Recognition of a FadR family regulator by a helical minibinder

The site on this FadR family transcriptional regulator from Acidobacteriota posed a problem of mixed chemistry. Its helices displayed nonpolar side chains among polar and charged ones, beside a loop rich in basic residues and proline. A binder had to cover the former while accommodating groups that are costly to strip of water.

Target sequence: MVPSVQTRRKPPADTRVTAKLIRSIKRLISTGAIVPGAKFPPERELAKEFGVNRASLRQALKVLEIMGVLTQRVGDGTYLSASAETILKEPLDFLILLDDLSHHELMETRMTVEPELAARAAERATTEDPVSLRRAIAAMENCRTNQERLEADLAFHQCIFRASGNRICHLLFNVIHRSVLTSMSQLSTRVPLDRPLTFHKRIFAAIQQRNPQDARRQMLEHIADTQMLLASASK

Starting minibinder, 79 residues: SLSPREERKAFLTKVKEIIESGKSDALKKILDAIEEFKKHPANNAEMNYKAAMILYYYVPEGDNEGAIDVIDQGLKKLS

Backbone model:
């Protein structure tokens, strides 16, 4: 790597100004000066604050909008996205598709992480979490379509990720579960509904009882059962 | 007129050429091209993702090679 200019080209000057503005906006977010879902100051005031012309600021805001970080509402203003999940979902979905990650690797990742999240949920769940979990179980019991069944299953696991209190795991596993949706649609046509429901009810009971070891064990058994069913359905 | 696949290739090729030009107005031209292509019938969710990743590498990362790699992967898939 000699000369080094071939490995990393410097962007044009207007791109560097825009990148600097984006870093400044990131700093406002990281310090809490602008929170998720909040409205940005008017462009004129923000441009004055950063000491830049409005065209440069508008370029930076457009980049962030295309990346999903913010939304411009016509006639209203510019709003920071309500969650980082919106920002990460599409890129990770395509990364999984483009890199041809196997269902086996996805299930192995789930088996490594999700039992621990269930244990943390049993320790950390708030009074709202059992309500959400019960609703997801009821939705699966009453589902009328394969899509409703898959959404209820995903909702159950997502409630556990949220209740675990680990925001990074919650964010990442919400995204991963979207990619699993297609593979589980084939499974749902071949597997009786009572198998996943039985495990969901056991996990829910362990979380209600504040029993982390039982929650971990029940979730591990649930994911292992799902992995076996996927392997059988693919034959 | 071009097929949707040929329109997607033309878009990615155009953005690659703008990046490689190194001109001071490159970012403006890339943003204009993305906005125009978003209105095009050939646009789809995958192309919206490509546009976002191109900008992520090109602007906050300042990584022209990363942006070009995203484009080249898209062109390979469309070939």

All structures and effects on binding here were a model's plausible estimates, not measurements.

At the start, the binder's helix 2 presented L27, L31 and E35 to the target, while helix 3 presented Y49, M53, L55, Y56, Y58 and V59. Each mutant was made from and compared with the template, meaning the best design up to that point. All swaps were in the binder.

1. A52F produced weaker predicted binding. The alanine, in helix 3, had only grazed target I66 and M67, and with phenylalanine there the binder could not be placed reliably on the target. The contacts did not reveal why the ring was unhelpful in this template.

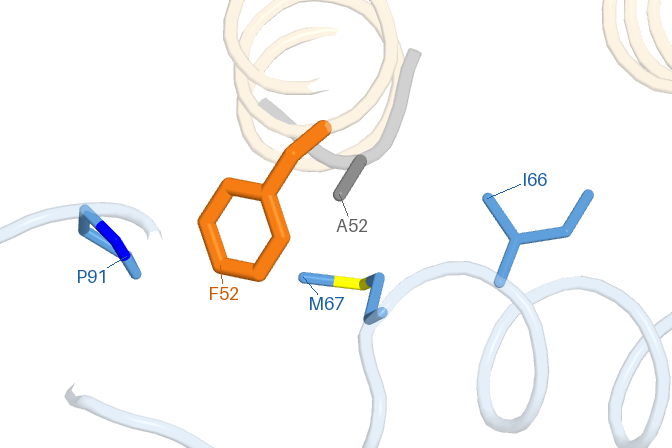
A52F is shown with target I66, M67 and P91, the old side chain in gray, the new in orange and the target's residues in blue. Only one of the repeated predictions is pictured each time, with dashes for its possible hydrogen bonds; the text counts only contacts that most of the models share.

2. The combination of L31V, L55A and K77A was unfavorable for predicted binding. L31, in helix 2, had rested against target Q59, K62 and V63, and L55, in helix 3, against target V63 and I66. K77, in helix 4, had made no lasting contact. The mutant had no well-defined bound position. Shortening the two leucines probably removed useful nonpolar surface, although no swap could be blamed individually.

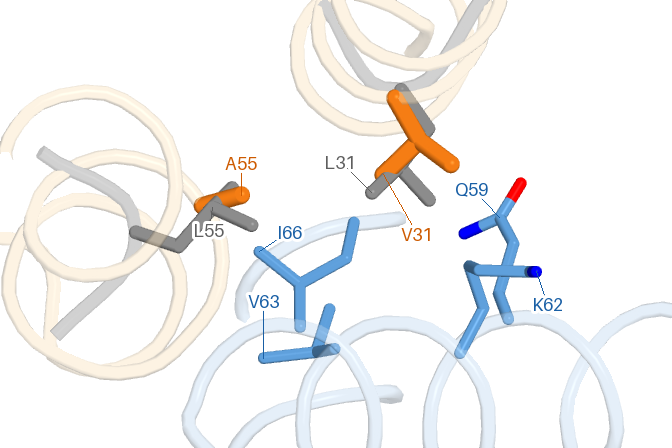
L31V and L55A are overlaid on the template's pose, with target Q59, K62, V63 and I66.

3. For E7Y with N64A, the prediction was, in a word, worse. E7, in helix 1, had not steadily engaged the target, and N64, in helix 4, had merely brushed target K10. No dependable complex emerged, and such slender contacts explained neither the loss nor which swap caused it.

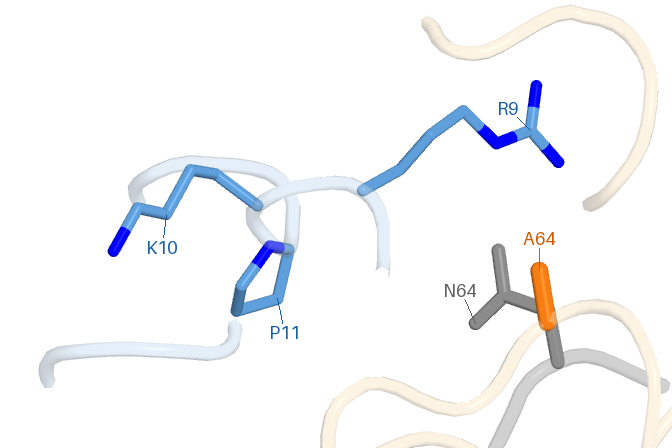
N64A is shown beside target R9, K10 and P11.

4. Carrying D25N and L27N, the binder was impaired in modelled binding relative to the template. D25, in a loop, had lain at the fringe of target D14, whereas L27, in helix 2, had nestled against target T15, T18 and Q59. The mutant's placement was uncertain. Putting a polar amide into the leucine's close-fitting position seemed the likelier cause, but the pair alone could not establish that.

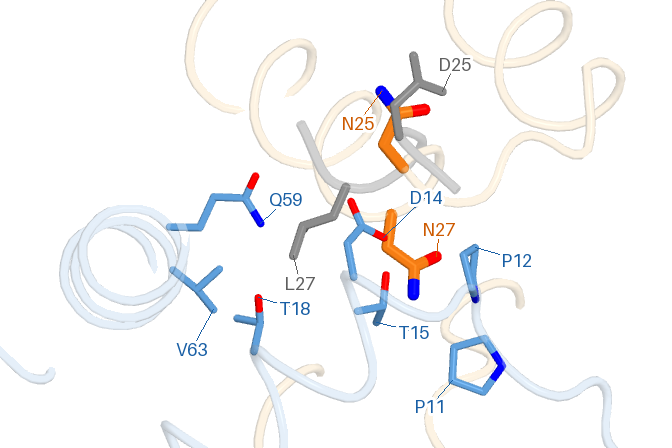
D25N and L27N are overlaid on the template's pose, near target D14, T15, T18 and Q59.

5. In silico, E20Y, E46F and E65Q together left affinity about the same. In helix 3, F46 settled against target L98, which the glutamate had scarcely reached. Position 65, in helix 4, lost its faint contacts with target Q6 and R9, and position 20, in helix 1, had no regular partner before or after. The added nonpolar contact brought no evident net benefit, and the starting design remained the template.

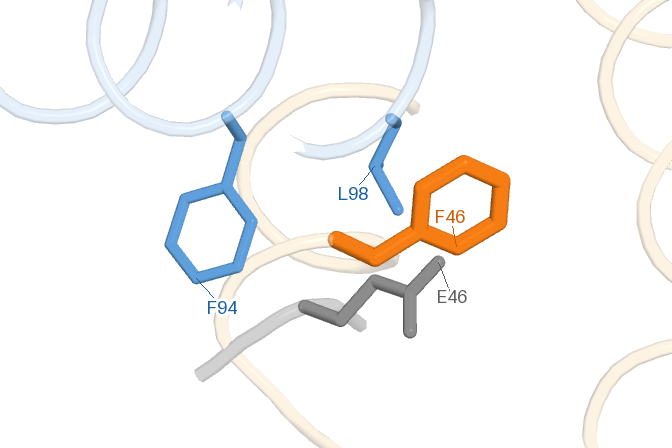
E46F is shown with target F94 and L98.

6. L31N with V59M yielded weaker computed binding. The swaps altered both the leucine that met target Q59, K62 and V63 and the helix 3 valine that met target T18, A19 and V63, leaving no trustworthy bound arrangement. Added polarity at 31, added length at 59, or both could have disturbed the fit around their shared partner, V63.

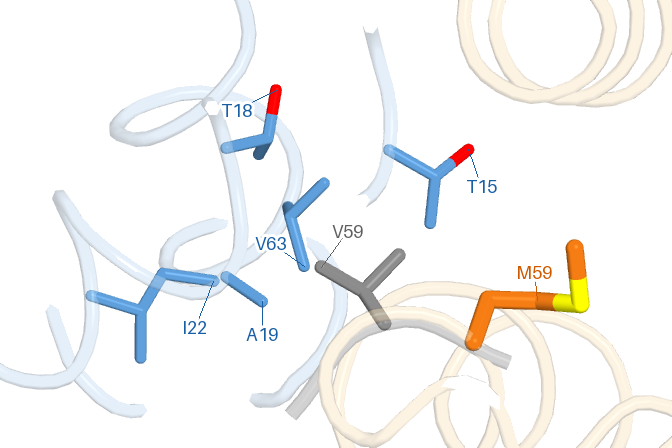
V59M is overlaid on the template's pose, among target T15, T18, A19, I22 and V63.

7. L27N alone was unfavorable for modelled binding. The leucine's fit against target T15, T18 and Q59 gave way to an ill-defined complex, so this swap did harm without D25N. Threonine and glutamine offer methyl or methylene groups despite being polar, and leucine probably covered these better than a water-seeking amide could.

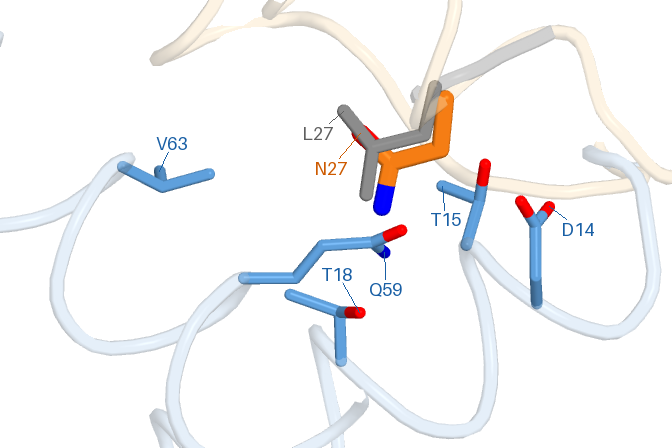
L27N is overlaid on the template's pose, with target T15, T18, Q59 and V63.

8. The computed verdict on K28Q with E65D was, in a word, better. In helix 2, K28 had only skimmed target D14 and Q59, whereas Q28 formed a hydrogen bond to Q59. D65 made no persistent contact in place of the glutamate's marginal ones with target Q6 and R9. The hydrogen bond was a plausible source of the gain, though the swaps were not separated. Both entered the template.

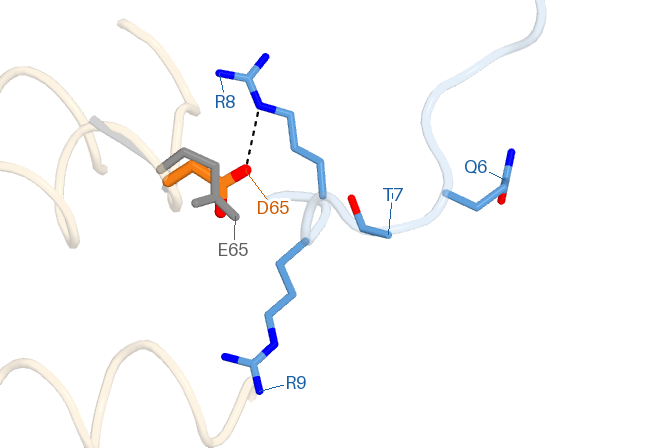
E65D is shown beside target Q6, T7, R8 and R9.

9. With Q28E and N48T, the binder was severely impaired in predicted binding. Q28 had supplied the hydrogen bond to target Q59, while N48, in helix 3, had lacked a steady partner. The mutant could not be positioned with confidence. Glutamate resembles glutamine in shape but is charged and lacks its hydrogen-bond donor, which may have spoiled the pairing. A contribution from N48T remained possible.

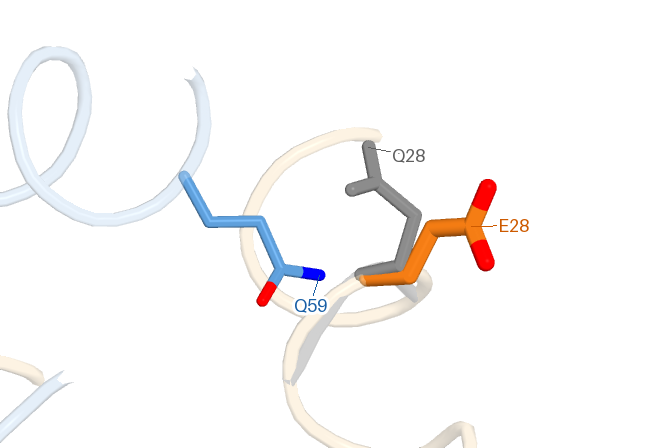
Q28E is overlaid on the template's pose, next to target Q59.

10. In silico, P60L lowered affinity sharply. The proline, in helix 3, had made only glancing contact with target A19, and the leucine mutant gave no credible complex. That small contact did not account for so large a loss in this template.

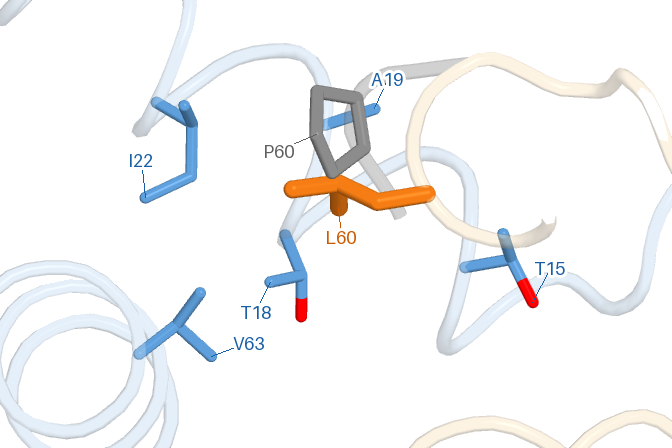
P60L is shown with target T15, T18, A19, I22 and V63.

11. L31Q produced far weaker predicted binding. Where leucine had fitted against target Q59, K62 and V63, glutamine left the binding geometry unresolved. This single swap agreed with the mutants containing valine or asparagine here. The position apparently needed both leucine's reach and its nonpolar character, to cover target V63 and the hydrocarbon stems of its neighbors.

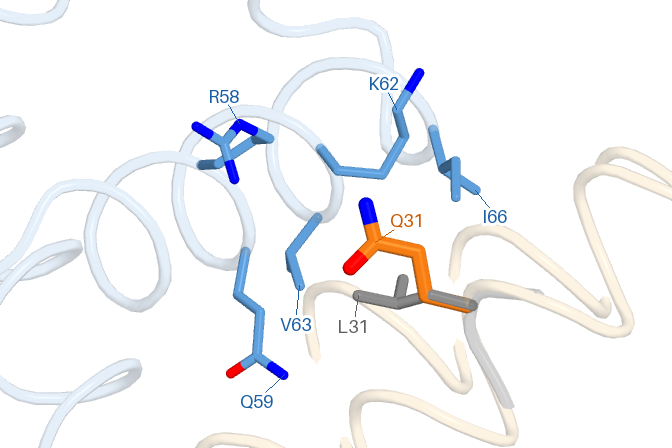
L31Q is overlaid on the template's pose, with target Q59, K62, V63 and I66.

12. S24P, A45N and E46S were together roughly neutral for computed binding. Loop position 24 stayed in light contact with target D14. In helix 3, A45 had leaned on target F94 and E46 had grazed target F94 and L98, but neither replacement kept a stable contact. These interactions therefore appeared dispensable. The swaps were not carried forward.

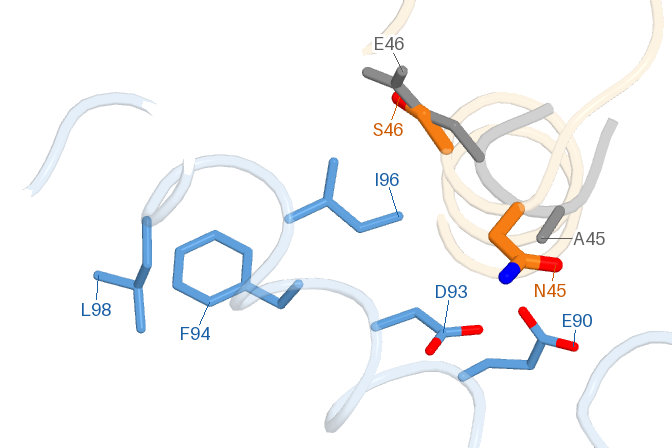
A45N and E46S are shown near target E90, F94 and L98.

13. The prediction for L27Y was, in short, far worse. The leucine had been seated against target T15, T18 and Q59, and with tyrosine no convincing placement was found. Taken with L27N, this suggested a space suited to a medium-sized aliphatic group, which neither a small amide nor a bulky phenol could replace.

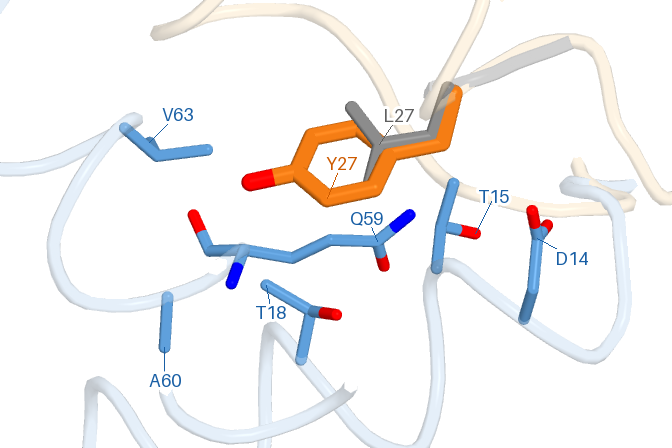
L27Y is overlaid on the template's pose, among target T15, T18, Q59 and V63.

14. Carrying N64A alone, the binder was improved in predicted binding. N64 had hardly reached target R9, but A64 lay against it and formed a backbone-to-backbone hydrogen bond with it. Binder D65 also came to rest on R9 and hydrogen-bonded to its backbone, while binder Y58 shifted from target P12 to P11. The smaller side chain may have let the target's loop approach more closely. The earlier loss with N64A could then have reflected the accompanying E7Y or the absence of Q28 and D65. A64 joined the template.

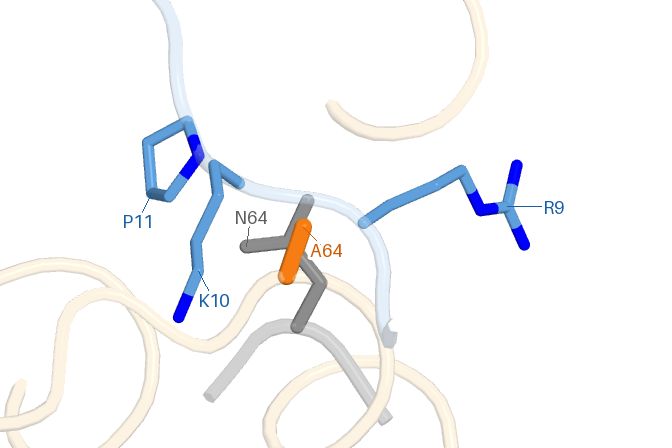
N64A is shown with target R9, K10 and P11.

15. In silico, K50Y, A52F and P60L together raised affinity. All lay in helix 3. F52 pressed against target M67, where alanine had only brushed I66 and M67, and L60 exchanged proline's faint contact with target A19 for close ones with I22 and M67. Position 50 still had no steady partner, and binder V59 lost its contacts with target T15, T18 and V63. A52F and P60L had each been harmful alone in earlier templates, so their value apparently depended on context. They may have cooperated around M67, although Y50 or the previously adopted swaps could also have mattered. All three were kept.

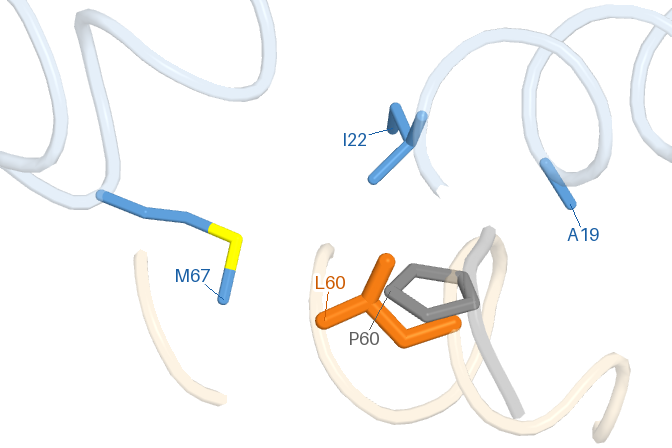
P60L is shown with target A19, I22 and M67.

This last mutant was the best design overall, combining K28Q, K50Y, A52F, P60L, N64A and E65D. Its predicted binding was far better than that of the start, and its interface was modelled with confidence.

Final sequence: SLSPREERKAFLTKVKEIIESGKSDALQKILDAIEEFKKHPANNAEMNYYAFMILYYYVLEGDADGAIDVIDQGLKKLS

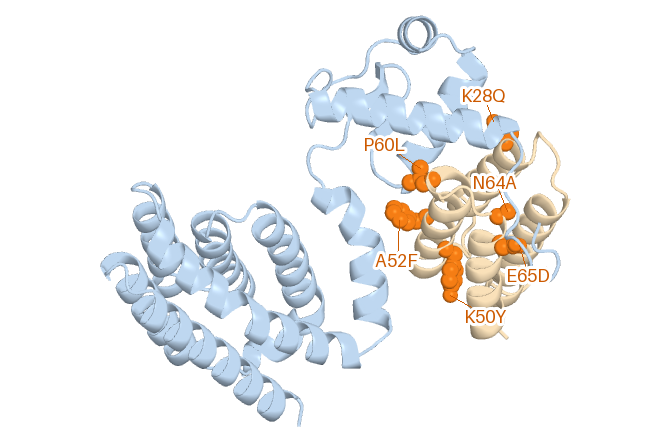
The final complex is shown with the target in pale blue, the binder in pale orange and the side chains changed from the start as orange spheres.

The predictions favored a binder with a closely fitted nonpolar center. The clearest preferences were for leucine at binder position 27, against target T15, T18 and Q59, and at 31, against target Q59, K62 and V63. Binder L55 extended this surface over target V63 and I66, while binder F52, Y56 and L60 gathered around target M67.

Around that center, the favored design offered polar partners: a neutral amide at 28 for target Q59, and a small residue at 64 for backbone pairing with target R9. In the final model, binder E35 formed a salt bridge with target K62, binder D63 and D69 with target R8, and binder D65 with target R9, although none of these was tested alone. Binder positions 45 and 46 appeared tolerant of change.

The predictions disfavored a polar or bulky aromatic residue at 27 and a polar one at 31. Less certainly, because the evidence came from combined swaps, they argued against shortening 31 or 55 and against a negative charge at 28. Larger nonpolar residues at 52 and 60 were disfavored singly, and favored only when introduced together, alongside Y50, in a template already engaging the target's basic loop.